# Side-chain changes in a minibinder against PilT

The surface this binder covers on PilT, a twitching motility protein from Bacteroidota, is built mostly from helices. Isoleucine, valine and aromatic side chains form a hydrophobic patch, bordered by charged residues and short loops.

The target sequence: MKRVFVDTNIIVDLIADRQPFSKFAIEIFEKAERNEVQLFTSSHSIATTHYLLKKYLEEKKLRDVIYNVLEYVQIIAIDEDIIKKGLKSKHKDFEDALQMLCAYNIEKLDYIVTRNIKDFKNSEIPALPPDELLTKM

The starting binder, 69 residues long: QRLEELFLMLRLRIAAAHKGGRFPAEQWDRLEERAKRISPEAAKKAREMRKESKEEYRKAKKEAEEEDQ

Backbone model:
């Protein structure tokens, strides 16, 4: 079973229903439902998802949706160690550095799935766009 | 079966959470079709959630128009 870190934009695609990207996010989460892939994300991804979507979805319903998404994805906490490593990192984008460092703490992680491939080019773990990830599962 | 129903419920909650009826009718249709393939009970719940979402939007729009008096 593949073990995959899901970047924020994939979760946003799922909830915002942004075509054509929501199609791929839905398929990834359907595979997680069937235990065909194990999904992880950071605590930062969840907070950012809420921030980005709060103007488009009703607050109470948005929180309920995010709560239920956690049935399909495991949260990895961003702790002080990850923050300190990110602050000293050479990565151009601080938030992407935190995502990568969080992913590095996951044992036997196969892929990072994100639409921001360019921002993850220096990752130790292969970063794939969602359509390419689906061909490898 | 039970796992398929839970993910369907998440998809329906997502659809119902969009403000102002912004969730496309075509996507609602696809959710109802998937619900029919799962069970009659799931199909009924999908129709009920869609109906409730439309009613909530209609009420919010009416209230906004009355305040713009």
């Amino acid at each position: 079973m593949k073990r995959v870190f899901v970047d924020t934009n994939i979760i946003v695609d799922l909830i915002a229903d942004r075509q054509p990207f929501s199609k791929f996010a839905i398929e990834i989460f359907e595979k997680a439902e069937r235990n065909e892939v194990q999904l992880f994300t950071s605590s930062h991804s969840i907070a950012t998802t809420h921030y980005l979507l709060k103007k488009y979805l009703e607050e109470k319903k948005l929180r309920d949706v995010i709560y239920n998404v956690l049935e399909y994805v495991q949260i990895i906490a961003i702790d002080e160690d990850i923050i300190k490593k990110g602050l000293k990192s050479k990565h151009k984008d601080f938030e992407d550095a935190l995502q990568m460092l969080c992913a590095y703490n996951i044992e036997k992680l196969d892929y990072i799935v994100t639409r921001n491939i360019k921002d993850f080019k220096n990752s130790e773990i292969p970063a794939l766009p969602p359509d390419e990830l689906l061909t490898k599962m | 079966q039970r796992l398929e129903e839970l993910f369907l419920m998440l998809r329906l909650r997502i659809a119902a959470a969009h403000k102002g009826g912004r969730f496309p009718a075509e996507q609602w249709d696809r959710l109802e079709e998937r619900a029919k393939r799962i069970s009659p009970e799931a199909a009924k719940k999908a129709r009920e959630m869609r109906k409730e979402s439309k009613e909530e939007y209609r009420k919010a729009k009416k209230e906004a128009e009355e305040e713009d008096q």

In the starting model, the binder's first helix lay across the patch, and the loop after it reached the target's loops. Each design was made from the current lead, the best-ranked sequence up to that point, and compared with it. All the structures, gains, losses and neutral results described here were computed, not measured.

## Design 1: F7D

Binder F7, in the first helix, rested against target I26, F29, E30, E33 and Y72. Changing it to aspartate was predicted to be neutral, and the starting design remained the current lead. The variant could not be placed reliably, and the contacts do not explain why losing the ring cost so little.

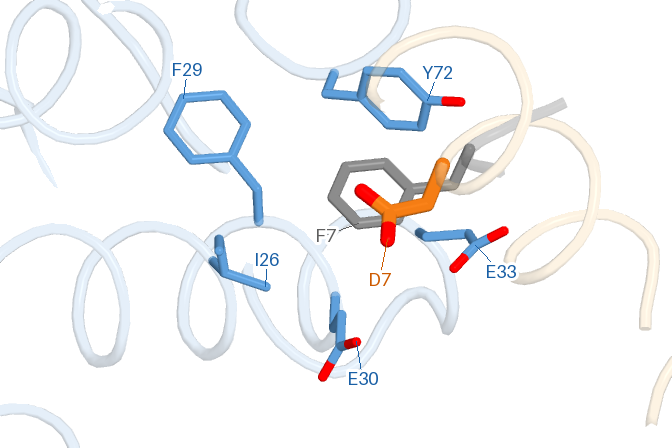
F7D laid onto the earlier design's pose near target I26, F29 and Y72, with the old side chain gray, the new one orange and target residues blue. Each close-up shows one of several predicted models, with close polar atoms joined by dashes; the description keeps to bonds found in a majority of the models.

## Design 2: A17S

At the end of the first helix, binder A17 touched target L57 and K61 and shared a backbone hydrogen bond with E58. With serine there, the design ranked worse. Its pose was uncertain, but a hydroxyl may be poorly accommodated in this close-fitting spot.

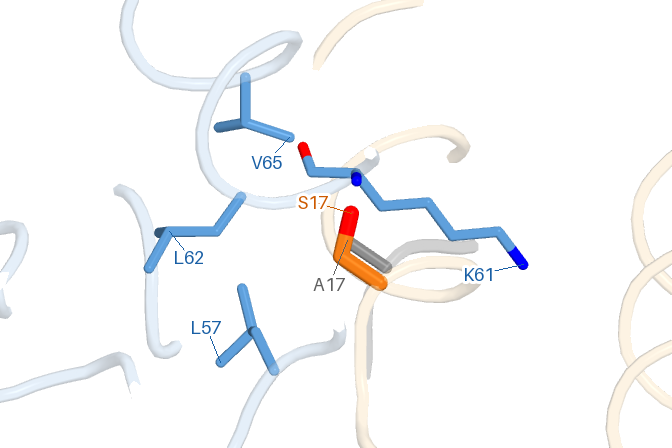
A17S beside target L57, K61, L62 and V65.

## Design 3: K19A and Q27R

Binder loop residue K19 lay along target K55 through E58, its backbone hydrogen-bonded to that of Y56. Binder Q27, in the second helix, grazed target D17 and Q19. Predicted affinity decreased when they became alanine and arginine, respectively. Lost lysine packing is a possible cause, though no dependable pose emerged and either change could be responsible.

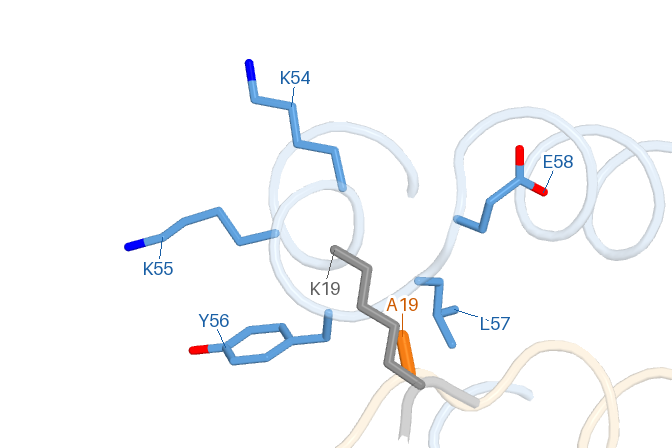
K19A alongside target K54 through E58.

## Design 4: R11L

Binder R11, midway along the first helix, leaned on target I26. Leucine in its place was predicted to strengthen binding, and this design became the current lead.

The leucine kept the I26 contact, probably giving that hydrophobic residue a better-matched neighbor than a charged arginine. Elsewhere, binder Q27 gained a hydrogen bond to target Q19, while the backbone of binder A16 lost one to target K61.

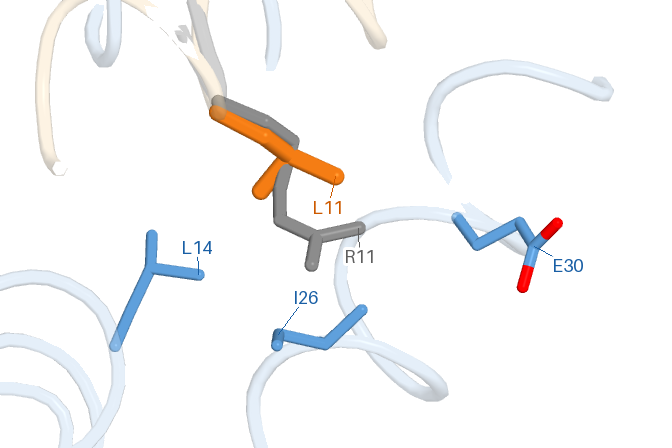
R11L near target L14, I26 and E30.

## Design 5: F7Y

This change added a hydroxyl to binder F7, whose ring still sat among target I26, F29, E30, E33 and Y72. The modelled interaction got weaker. The hydroxyl may have lacked room or a partner, but no reliable structure was available to check.

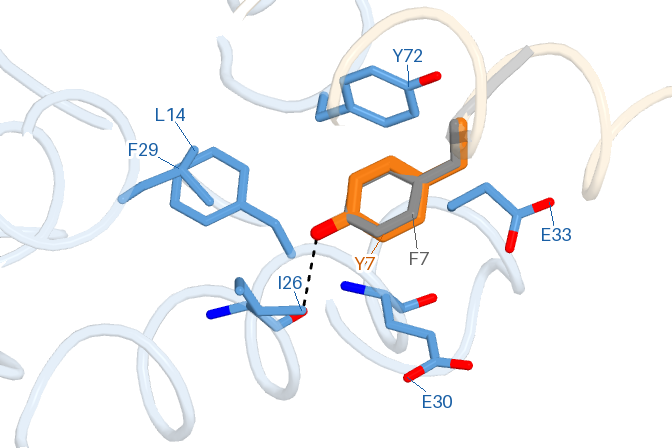
F7Y among target I26, F29, E30, E33 and Y72.

## Design 6: R13Y

Binder R13 formed a salt bridge from the first helix to target D64. Replacing it with tyrosine was predicted to be deleterious. The new contacts were uncertain, though a rigid aromatic ring may fit this polar edge less well than a flexible side chain.

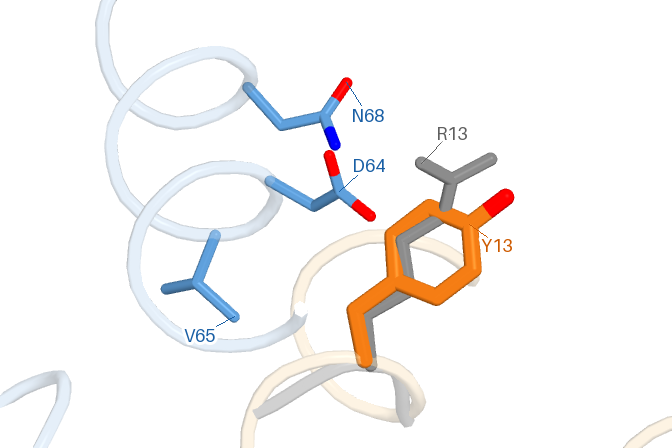
R13Y beside target D64, V65 and N68.

## Design 7: F7K and P24K

Lysines replaced binder F7, in its site between target I26 and Y72, and binder P24, a loop residue that brushed target D17. Predicted affinity decreased sharply, and the binder had no well-defined placement. Losing the ring's packing or the proline's rigidity could have contributed, and this design cannot separate them.

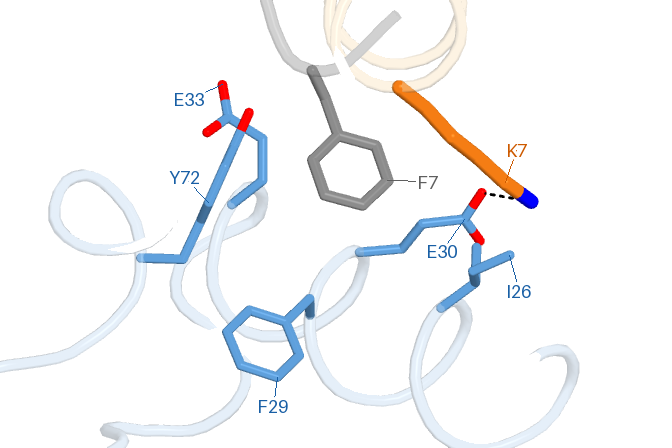
F7K with target I26, F29, E30, E33 and Y72.

## Design 8: K19R, Q27Y and A64D

Before these changes, binder K19 ran along target K55 through E58, and binder Q27 hydrogen-bonded to target Q19. Binder A64, in the third helix, had no consistent contact. The combination of arginine, tyrosine and aspartate ranked worse than the current lead. With simultaneous changes and no trustworthy pose, the cause stayed unclear.

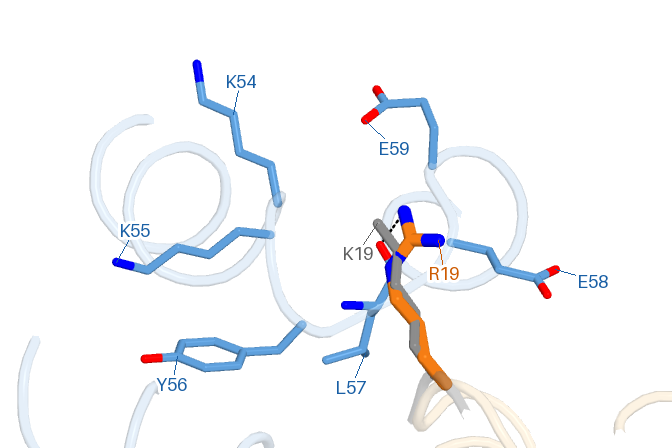
K19R alongside target K54 through E59.

## Design 9: L3S

Near the start of the first helix, binder L3 made only glancing contact with target E33. Serine was predicted to be beneficial and joined R11L in the current lead.

The serine sat against target E33 and hydrogen-bonded to it, and the bond from the binder's A16 backbone to target K61 returned. A small hydrogen-bond donor plausibly suits a carboxylate better than leucine does.

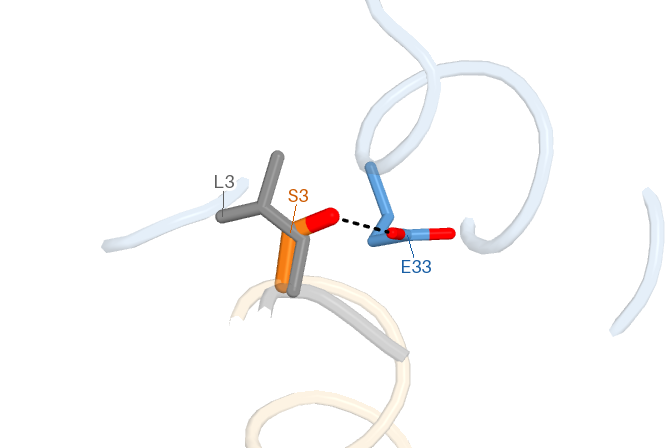
L3S next to target E33.

## Design 10: F7A

Alanine removed the ring with which binder F7 met target I26, F29, E30, E33 and Y72. The modelled interaction got much weaker, with no settled pose. Lost packing is a tempting explanation, but an incomplete one, since aspartate had been neutral here in the starting design.

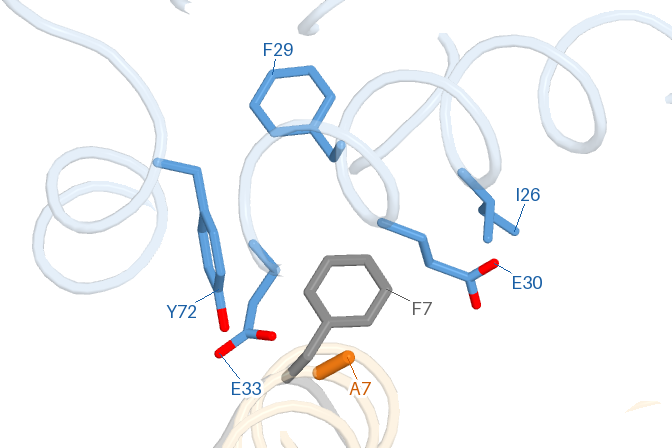
F7A facing target I26, F29, E30, E33 and Y72.

## Design 11: S3R and A17K

Arginine replaced binder S3, the hydrogen-bond partner of target E33, while lysine replaced binder A17, tucked against target L57 and K61. This design ranked far worse. Its geometry was unresolved. A long, positive side chain might crowd or repel target K61, although S3R could share the blame.

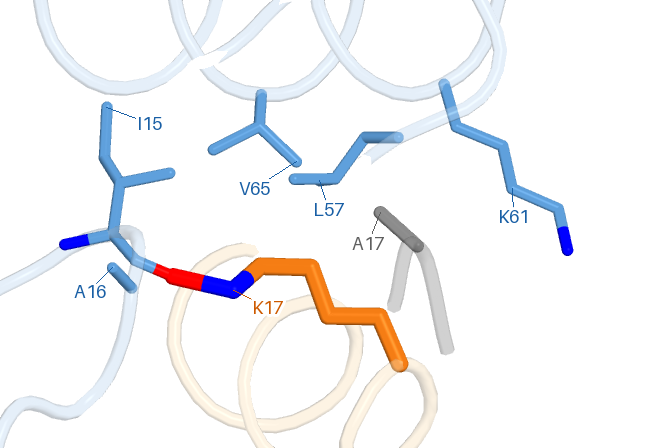
A17K near target L57, K61 and V65.

## Design 12: L6R, R13Q and K19P

In the current lead, binder L6 skimmed target Y72, binder R13 paired with target D64, and binder K19 lay along target K55 through E58. With arginine, glutamine and proline at these respective positions, predicted affinity increased, and all three changes were carried forward.

Binder Q13 hydrogen-bonded to target N68, while binder R6 still only skimmed Y72. The proline made little contact with target Y56 and L57, and binder A17 lost its packing against target L57 and its backbone bond to E58. The new hydrogen bond may have helped, but the contacts do not readily explain a net gain.

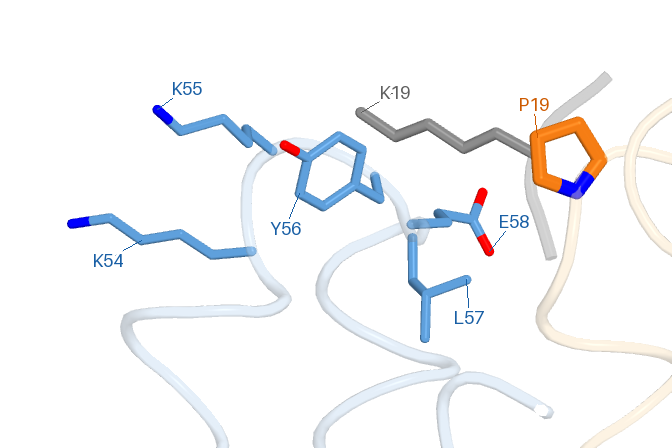
K19P alongside target K54 through E58.

## Design 13: A17W

Binder A17, now resting only on target K61, became tryptophan. The change was predicted to weaken binding greatly.

The indole reached target K61 and V65, and binder H18 gained contacts with target A16 and D17. Along the helix, however, binder S3, F7 and L10 lost packing against target E33, I26 and N68, respectively. The bulky ring probably shifted the helix out of its seat.

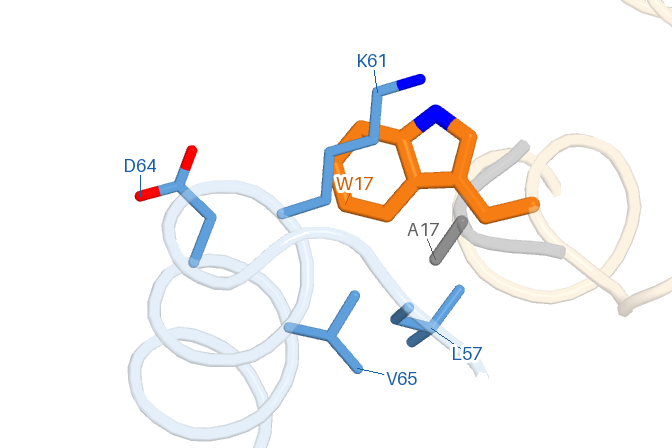
A17W beside target L57, K61, D64 and V65.

## Design 14: I14W

Binder I14 nestled against target L14, I15 and V65. With tryptophan there, the design ranked far below the current lead. No convincing pose was found, but the result suggests that this hydrophobic site has too little room for an indole.

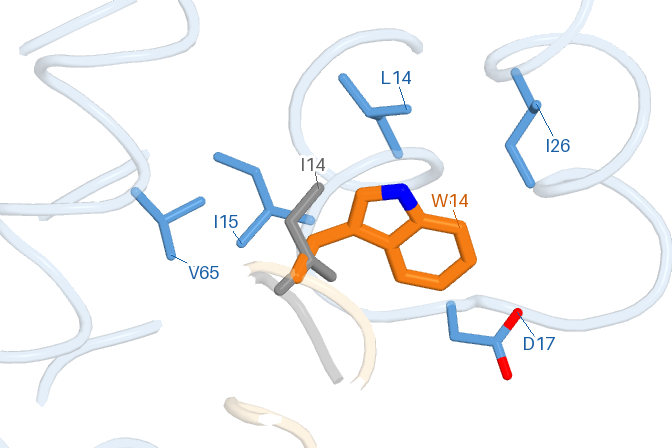
I14W among target L14, I15, I26 and V65.

## Design 15: H18D

Binder loop residue H18 hydrogen-bonded to the backbone of target I15 and touched target A16 and L57. Changing it to aspartate brought a large decrease in predicted affinity. The new residue held no lasting contact, probably because a short carboxylate can neither pack like the ring nor donate a hydrogen bond. Nearby target D17 may also have repelled it.

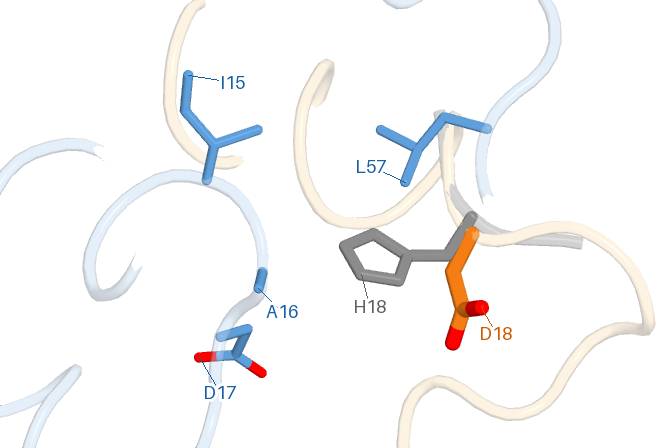
H18D near target I15, A16, D17 and L57.

## Design 16: L10F and P19K

Phenylalanine replaced binder L10, which contacted target N68, V69 and Y72. Binder P19, only lightly touching target Y56 and L57, reverted to lysine. The modelled interaction got stronger, making this the current lead.

The ring kept the leucine's partners and also reached target L14. The lysine recovered its contacts along target K55 through E58, including the backbone bond to Y56. Binder R6 gained a salt bridge to target E33 as binder E4 lost its backbone bond there, and binder Q13 and A17 settled against target V65 and L57, respectively. Fuller hydrophobic packing and the restored loop may both have contributed.

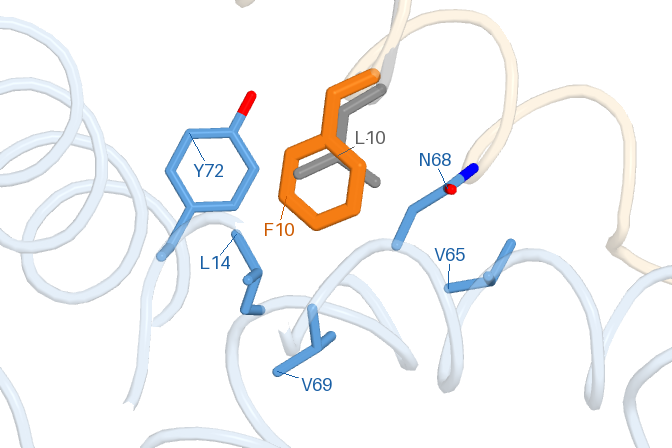
L10F among target L14, V65, N68, V69 and Y72.

## Design 17: R6E

Glutamate reversed the charge of binder R6, the salt-bridge partner of target E33. This was predicted to weaken binding, so arginine stayed. The glutamate merely brushed target Y72, and binder Q13 lost its contact with target V65. An acidic side chain is probably unwelcome near target E33 and E71.

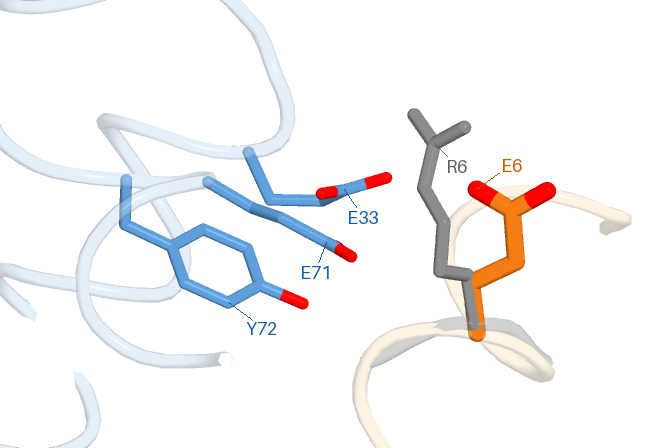
R6E near target E33, E71 and Y72.

## The final design: L3S, L6R, L10F, R11L and R13Q

Design 16 was the best of the series. It ranked far better than the start, and its interface was predicted with confidence.

Its sequence: QRSEERFLMFLLQIAAAHKGGRFPAEQWDRLEERAKRISPEAAKKAREMRKESKEEYRKAKKEAEEEDQ

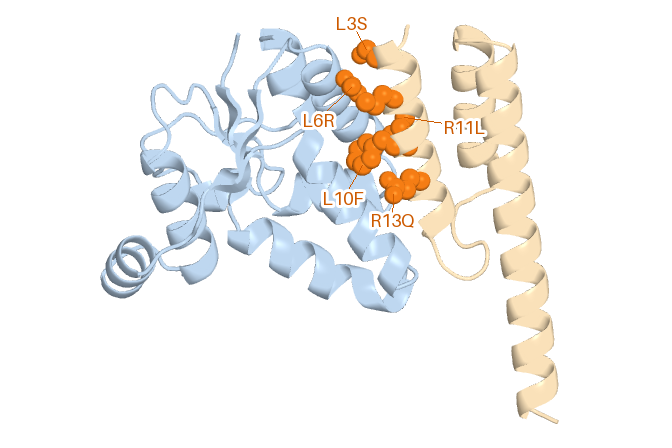
The whole final complex, with the target pale blue, the binder pale orange and side chains that differ from the start as orange spheres.

## What this PilT surface wants from a binder

The predictions favored a hydrophobic face on the binder's first helix, with F7, F10, L11 and I14 covering target L14, I15, I26, F29, V65, V69 and Y72. Leucine outranked arginine at position 11, while tryptophan fared badly at 14. Phenylalanine outranked tyrosine and alanine at 7, although the neutral aspartate result remains unexplained.

Where that helix ends, the models preferred a small alanine at binder position 17 over serine or tryptophan, and histidine over aspartate at 18. Lysine at 19 supported backbone pairing with target Y56, though one improved design did without it.

At the polar rim, the predictions favored binder S3 and R6 beside target E33, and binder Q13 against target N68, while disfavoring glutamate at 6 and tyrosine at 13. The case for Q13, like that for F10, is less direct because each arrived with other changes. Overall, the computed preference was for a snug hydrophobic center with polar partners around it, avoiding extra bulk at binder positions 14 and 17 and negative charge at 6 and 18.